The target is an autophagy-related protein from Oikopleura dioica.

Target sequence: MSSTDELAKFNSLTKDERVMSSGRIRAKYPSKVPIVLHRSAGNTAVPELSRFRYLVPVDLRVSELITVIRRNIKDSEFDESKSLFLIINNSVMPSSSQTVAELDQLYKNEDGFLYMNYSGENTFGA

Starting nanobody (VHH), numbered sequentially along the chain: DVQLQASGGGSVQAGGSLRLSCVASQNIRDFAFLGWYRQVPGSQRERVALISDDGPDYAGSVEGRFTISRDNAKNSIYLQMNNLKPEDSAVYYCRAFDLDDYWGQGTQVTVSS

A model of the two together, with the target as the first chain:
């Protein structure tokens, strides 16, 4: 099943179905967080990842997650000179030292998933 | 899918040294992070050392005494442990991760005073 098919299946779920799905995942893997990770809409400065659902250890730092995202961008022209930013709930840029556990506690969606975007542009202008 | 086999544990007197090894079933260059963790019964696993393309990072309690390294040709991760103390006694687990997360089976280290 392709990643496009899996995204369509996920988007077709009701909120109750997503709650049940995340609940089963969290019960089975209590030391991990189910993350939905998308490229920011309209952002072409960074290539798109091949998948959008991830199960990420709670002890991972934001800096480490960014490192992982960079390694999974399969484009030889996207190198260390290109900027990469992580955005939560389309509004919050987390500090590099925060852990996934801290982000989950603060920003977990009502459906039990933690939603994030990555971008090659700093949309908050700092 | 990825198998990590840890070895090199054993019993040693305080002040002694041990070298732990971890052999991976696939190319360790495929992982963003390689690390060693330890666990005492009844406690959570704690990070001891981590290595990435940016170099090593250590827990404060082991810095200066432990050295993490890797050998890509042998698909192996190492932890050199010097000046061991009784509080270093634990089961030591190797870990390889990026978007997926894999653990070795553990190797016991026992340091007697």
């Amino acid at each position: 099943m392709s990643s496009t098919d899996e995204l369509a299946k996920f988007n077709s779920l009701t909120k109750d179905e997503r709650v049940m799905s995340s609940g089963r995942i969290r019960a089975k893997y209590p030391s991990k967080v189910p993350i939905v990770l998308h490229r920011s809409a309209g952002n072409t400065a960074v290539p798109e990842l091949s998948r959008f659902r991830y199960l990420v250890p709670v002890d991972l730092r934001v800096s480490e997650l960014i490192t992982v995202i960079r390694r999974n961008i399969k484009d030889s022209e996207f190198d260390e000179s290109k900027s990469l930013f992580l955005i939560i709930n389309n509004s919050v840029m987390p500090s590099s030292s925060q852990t996934v556990a801290e982000l989950d506690q603060l920003y977990k969606n009502e459906d039990g998933f933690l939603y994030m975007n990555y971008s090659g542009e700093n949309t908050f202008g700092a | 899918d990825v198998q990590l086999q840890a070895s090199g544990g054993g019993s040693v007197q305080a002040g002694g040294s041990l070298r732990l090894s971890c052999v991976a079933s696939q190319n360790i260059r495929d992982f963003a992070f390689l690390g060693w963790y330890r666990q005492v019964p009844g406690s959570q696993r704690e990070r001891v050392a981590l290595i990435s393309d940016d170099g090593p990072d250590y827990a404060g309690s082991v810095e200066g005494r432990f050295t993490i390294s890797r050998d890509n040709a042998k698909n192996s991760i190492y932890l050199q442990m010097n000046n061991l103390k009784p509080e270093d006694s634990a089961v030591y687990y190797c870990r390889a991760f990026d978007l997926d997360d894999y653990w070795g089976q553990g190797t016991q280290v026992t340091v007697s005073s």

Nothing here is measured: every structure and every effect on binding is a computed prediction.

Round 1 makes F33N in the binder's CDR1, where the phenylalanine rests against E64, T67 and V68 on a target helix. The variant is predicted to bind far more weakly than the starting design, which remains the running best. No reliable bound structure emerges. A small, polar amide is probably a poor substitute for a ring that covers so much of the helix.

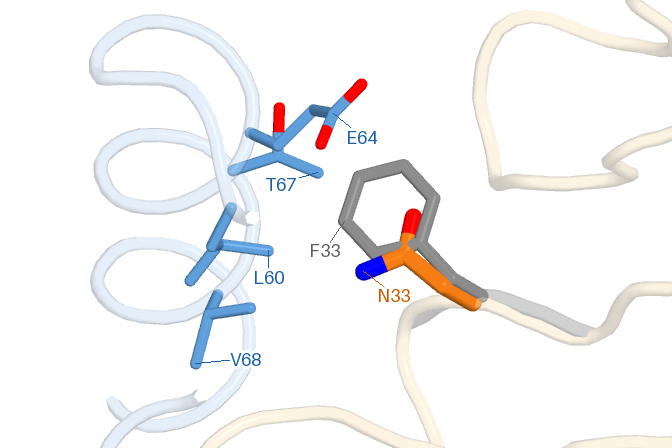
F33N beside target L60, E64, T67 and V68, with the old side chain gray, the new one orange and target residues blue. Only one of the repeated predictions is pictured each time, with dashes for its possible hydrogen bonds; the text follows the consensus of the predictions, so the two can differ.

Round 2 combines D53A in CDR2 with R95Y and L99A in CDR3. D53 forms a salt bridge with target R71, R95 pairs with target D59 and lies against P57, and L99 contacts target Y54, V68 and N72. Predicted affinity falls sharply, and the binder's position becomes uncertain. Two charge pairs and much of a hydrophobic side chain are removed at once, so their separate costs are unknown.

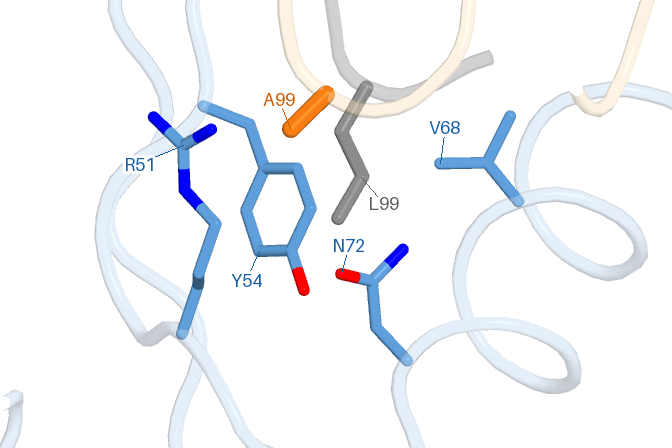
L99A with target R51, Y54, V68 and N72.

Round 3 tests F31R in CDR1, a position that hydrogen-bonds to target R71 through its backbone. Predicted binding is about the same, and the mutation is not kept. Arginine retains the bond, as expected of a main-chain contact. Elsewhere, the salt bridge between binder D101 and target K32 disappears without an evident net cost.

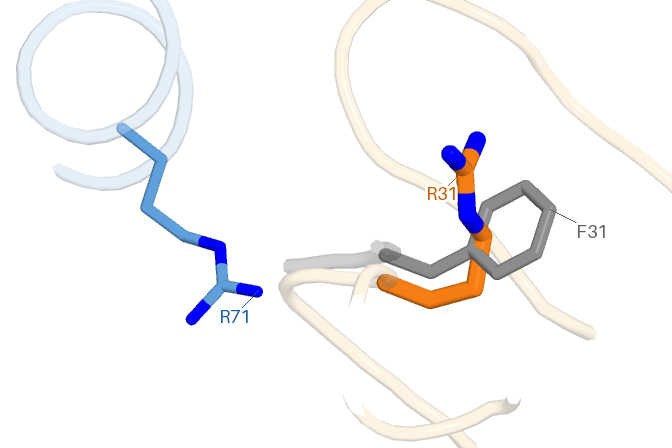
F31R and target R71.

In round 4, L50F replaces a CDR2 leucine that only grazes target E64. The variant comes out behind the running best in the prediction. It has no dependable placement on the target. The larger, rigid ring may crowd the interface or the binder's own neighboring residues, but so slight an original contact does not settle the cause.

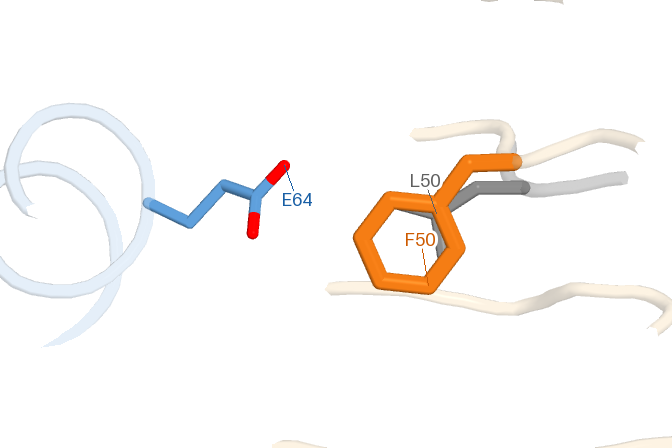
L50F near target E64.

Round 5 introduces D101V in CDR3, where the aspartate lies against target K32 and forms a salt bridge with it. The mutation is predicted to weaken binding. The complex is too uncertain to assign new contacts. Valine cannot balance the lysine's charge, which may contribute, although round 3 lost that bridge harmlessly, so an effect on loop shape is also possible.

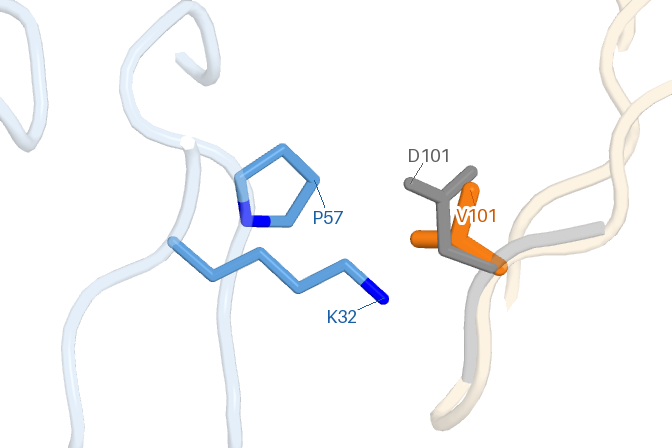
D101V with target K32 and P57.

Round 6 makes D53Y, changing the CDR2 aspartate that pairs with target R71. In the prediction, this variant scores below the running best. The tyrosine settles against target T67, and the salt bridge is gone. The new packing apparently does not repay the loss of the charge pair or the cost of fitting a bulky ring here.

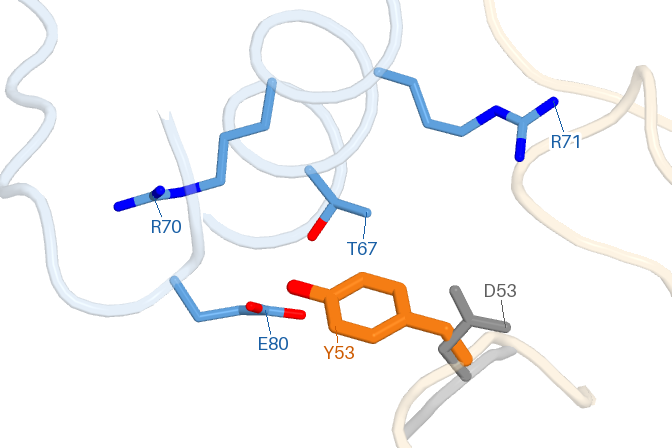
D53Y among target T67, R70, R71 and E80.

In round 7, A32Q alters a CDR1 alanine whose methyl group sits against target V68. Predicted affinity falls. The glutamine variant cannot be placed with confidence. A longer side chain with a polar tip is probably hard to accommodate this close to a nonpolar part of the helix.

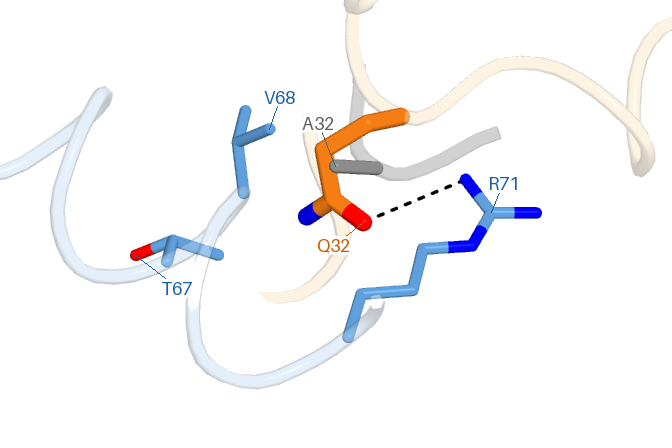
A32Q facing target T67, V68 and R71.

Round 8 tests R29Q, at another CDR1 position whose backbone hydrogen-bonds to target R71. The prediction is essentially level with the running best, which stays in place. Glutamine keeps the bond, while binder L50 now packs against target E64 and binder D98 pairs with R71. These additions bring no clear gain, and the arginine side chain at 29 appears dispensable.

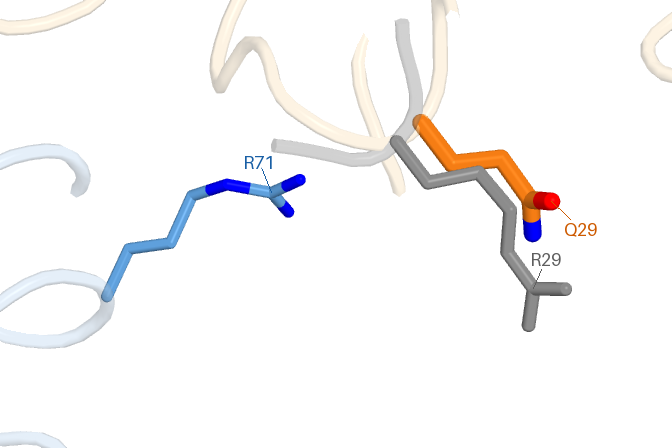
R29Q and target R71.

Round 9 returns to the backbone contact between binder position 31 and target R71 with F31Q. Predicted affinity hardly moves, and the mutation is set aside. The hydrogen bond persists, binder D98 gains a salt bridge with R71, and binder L99 loses touch with target V68. Since aromatic, basic and neutral polar residues all perform similarly, position 31 seems to contribute mainly through its main chain.

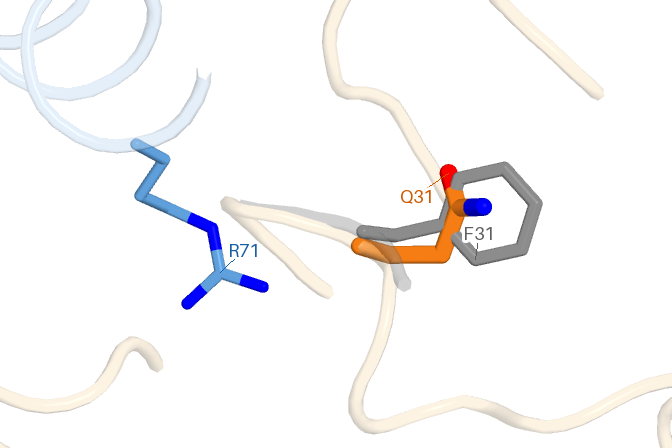
F31Q and target R71.

Round 10 makes D98E, lengthening by one methylene a CDR3 aspartate that rests on target V68. The variant is predicted to bind about as tightly as the running best and is not adopted. Glutamate keeps the V68 contact and adds a salt bridge to target R71 and a hydrogen bond to N72. The cost of desolvating and ordering a longer charged side chain may offset these new bonds.

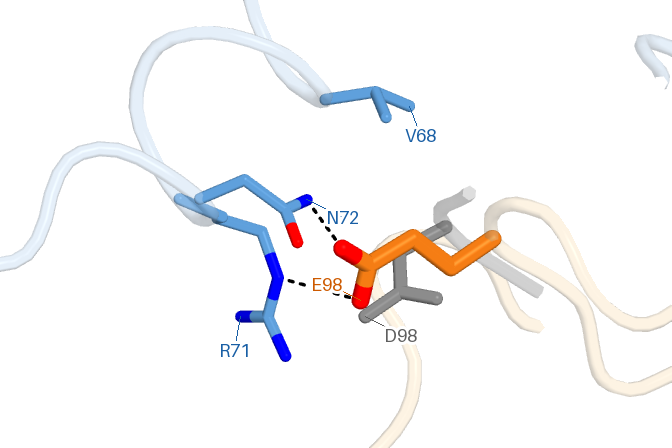
D98E with target V68, R71 and N72.

Round 11 brings together R29Q, D98L and D101K. Binder R29 makes its backbone bond to target R71, D98 touches target V68, and D101 pairs with target K32. The combination comes out far behind in the prediction, with no trustworthy bound arrangement. R29Q alone was neutral, which points toward the CDR3 mutations. They remove two acids near basic target residues and put a lysine where it could repel K32, but their effects cannot be separated.

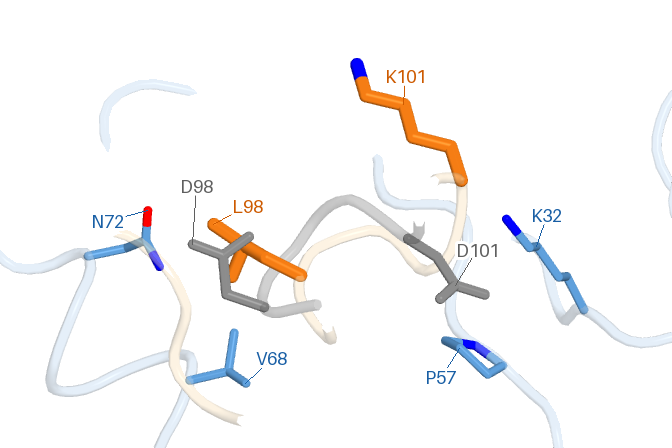
D101K and D98L, laid onto the earlier design's pose, with target K32, P57, V68 and N72.

Round 12 combines F33L, R95P and L99V. F33 covers target E64, T67 and V68, R95 meets target P57 and D59, and L99 lies against target Y54, V68 and N72. The variant is predicted to bind much more weakly. Its position on the target is unresolved. Two hydrophobic side chains shrink, while proline removes a charge and may distort the base of CDR3, and any of these could be responsible.

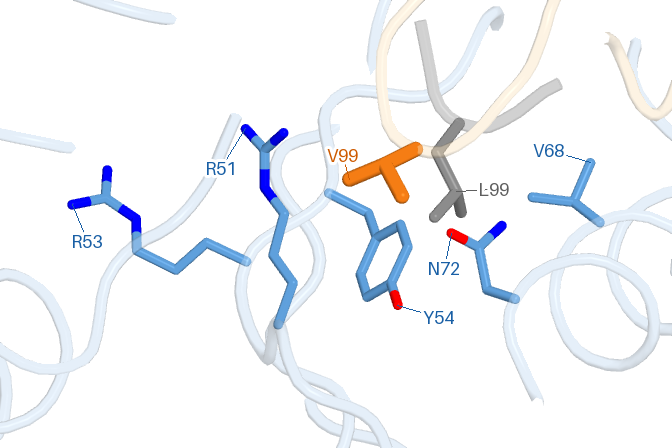
L99V among target R51, R53, Y54, V68 and N72.

In round 13, A32V adds two methyl groups to the binder alanine that touches target V68. Predicted binding is little changed, so alanine stays. Valine contacts both V68 and R71 of the target, while binder L99 loses its contact with target N72. Set against the glutamine result, this suggests that the site tolerates modest growth if the side chain stays compact and nonpolar.

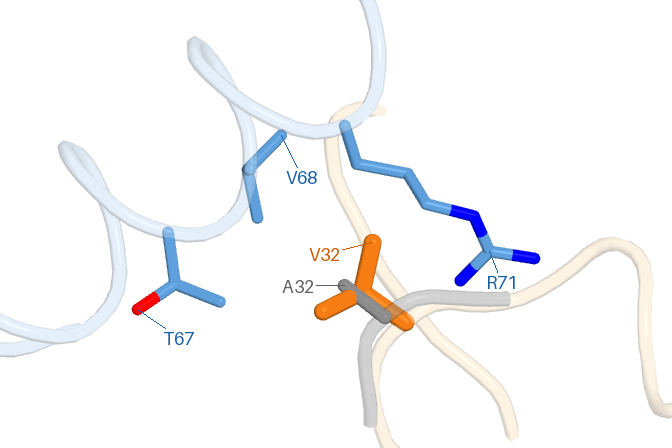
A32V facing target T67, V68 and R71.

Round 14 tests D53E at the CDR2 partner of target R71. The prediction shows no clear difference, and the starting design is still the running best. Glutamate preserves the salt bridge. Together with the tyrosine result, this suggests that either acid fits here and that its exact length matters little.

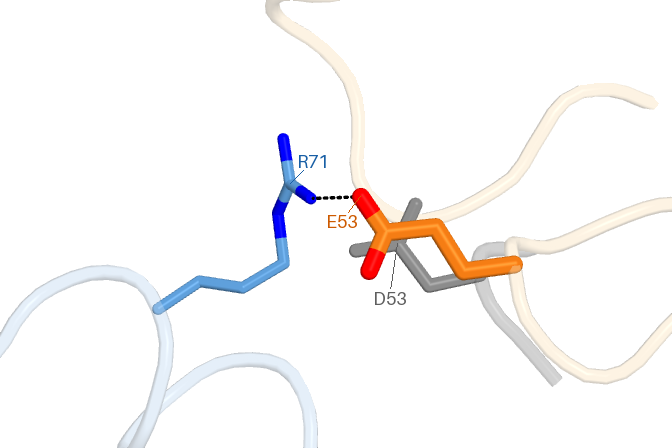
D53E and target R71.

Round 15 makes A32K, again at the binder position that faces target V68. Predicted affinity drops steeply. No credible bound structure is obtained. Like glutamine, lysine is probably too long and polar for this spot, and its positive charge near target R71 may add a further penalty.

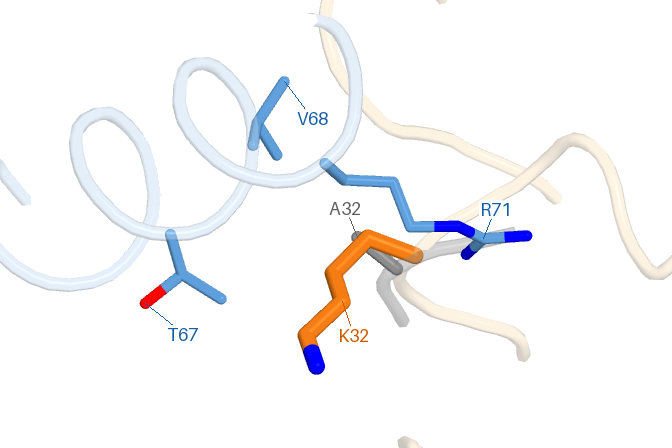
A32K facing target T67, V68 and R71.

Round 16 combines D54R in CDR2 with F97I and D98E in CDR3. Binder D54 has no consistent target contact, F97 lies against L60 in a target loop, and D98 rests on target V68. The variant is predicted to bind far more tightly and becomes the running best, with all three mutations carried forward.

Binder R54 likewise has no stable partner, and I97 keeps the L60 contact. E98 packs against target R71, forms a salt bridge with it and hydrogen-bonds to N72. Meanwhile binder F33 loses its contact with V68, and D53 its bridge to R71. D98E alone was neutral, so the gain presumably needs at least one of the other mutations. Isoleucine may fit L60 better, or the charge reversal may help at a distance, but the contacts do not identify the cause.

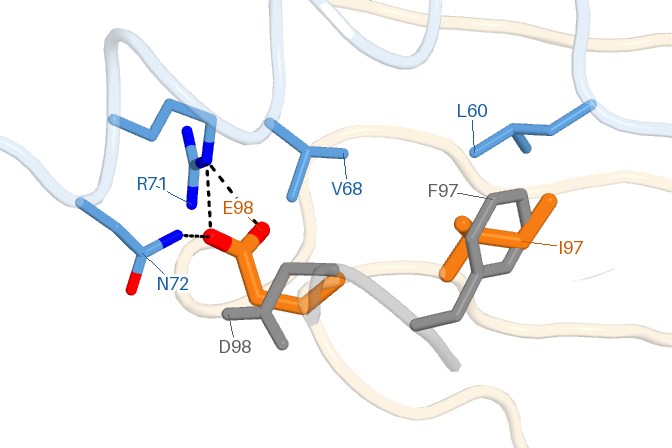
D98E and F97I with target L60, V68, R71 and N72.

Round 17 tries A32Q on the new running best, in which binder A32 lies against target R71. The mutation is predicted to weaken binding greatly and is discarded. Once again the complex cannot be modelled reliably. Glutamine is unfavorable in both backgrounds, which supports the inference that there is little room for a long polar side chain between CDR1 and the helix.

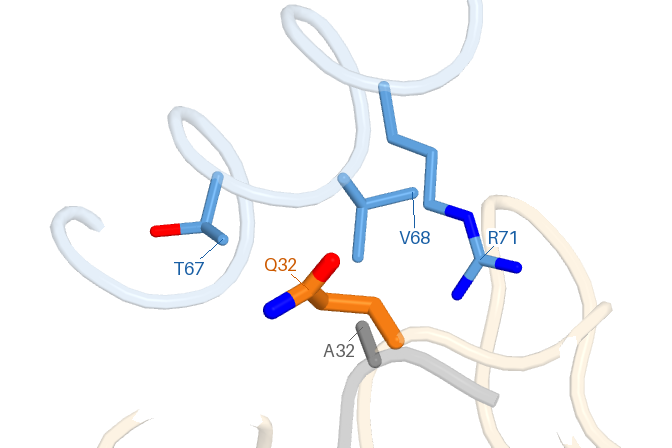
A32Q in the updated binder, with target T67, V68 and R71.

Round 18 makes D100P in CDR3. This aspartate paired with target R51 in the starting design but has no lasting contact in the running best. The variant comes out ahead in the prediction, and the mutation is kept.

Proline itself only brushes target K32. Next to it, binder L99 gains a contact with V56 on a target strand and loses the one with N72, while binder E98 gives up its packing on R71 and its hydrogen bond to N72. With so little direct contact, proline may act by restricting the backbone and settling L99 toward the strand.

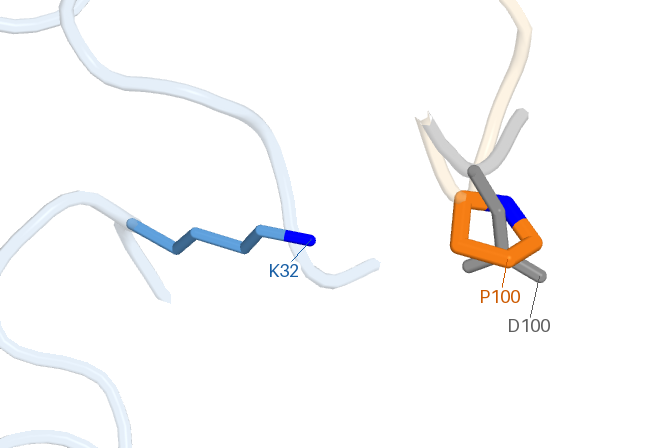
D100P near target K32.

The best design overall carries D54R, F97I, D98E and D100P. It is predicted to bind far more tightly than the starting nanobody, and its interface is modelled with confidence.

Final sequence: DVQLQASGGGSVQAGGSLRLSCVASQNIRDFAFLGWYRQVPGSQRERVALISDRGPDYAGSVEGRFTISRDNAKNSIYLQMNNLKPEDSAVYYCRAIELPDYWGQGTQVTVSS

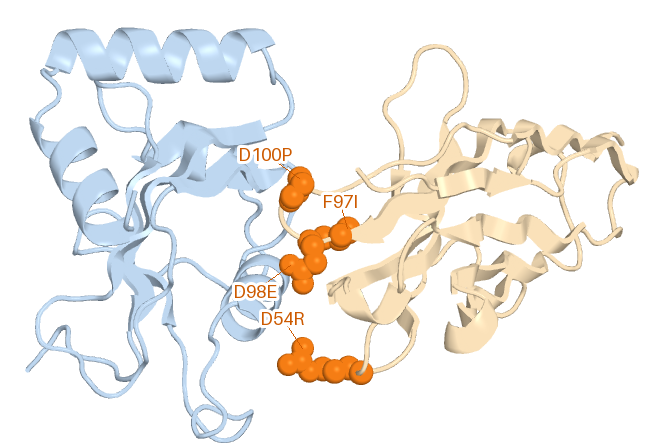
The whole final complex, with the target pale blue, the binder pale orange and the side chains that differ from the start as orange spheres.

The predictions favor a binder that covers the target's helix and neighboring strand with nonpolar side chains. Binder F33 lies on target E64 and T67, I97 on L60, and L99 on Y54, V56 and V68. Position 33 appears to need a large hydrophobic residue, and position 32, against target R71, a small one such as alanine or valine. Leucine is the best-supported choice at 99, although it was only ever changed alongside other residues. Proline is favored at 100, probably for loop shape.

Around this core, the predictions favor complementary charges. Binder E98 pairs with target R71, D101 with K32, R95 with D59 and framework R47 with E64. In the final model, binder R54 also reaches target E80, though no round isolates its contribution. Target R71 additionally bonds to the binder's backbone at positions 29, 30 and 31, and the side chains at 29 and 31 can vary.

The predictions disfavor long polar or basic residues at binder position 32, a small polar residue at 33, added aromatic bulk at 50 or 53, and replacing the acid at 101. Extra contacts alone are a poor guide, since several mutations add them without raising predicted affinity.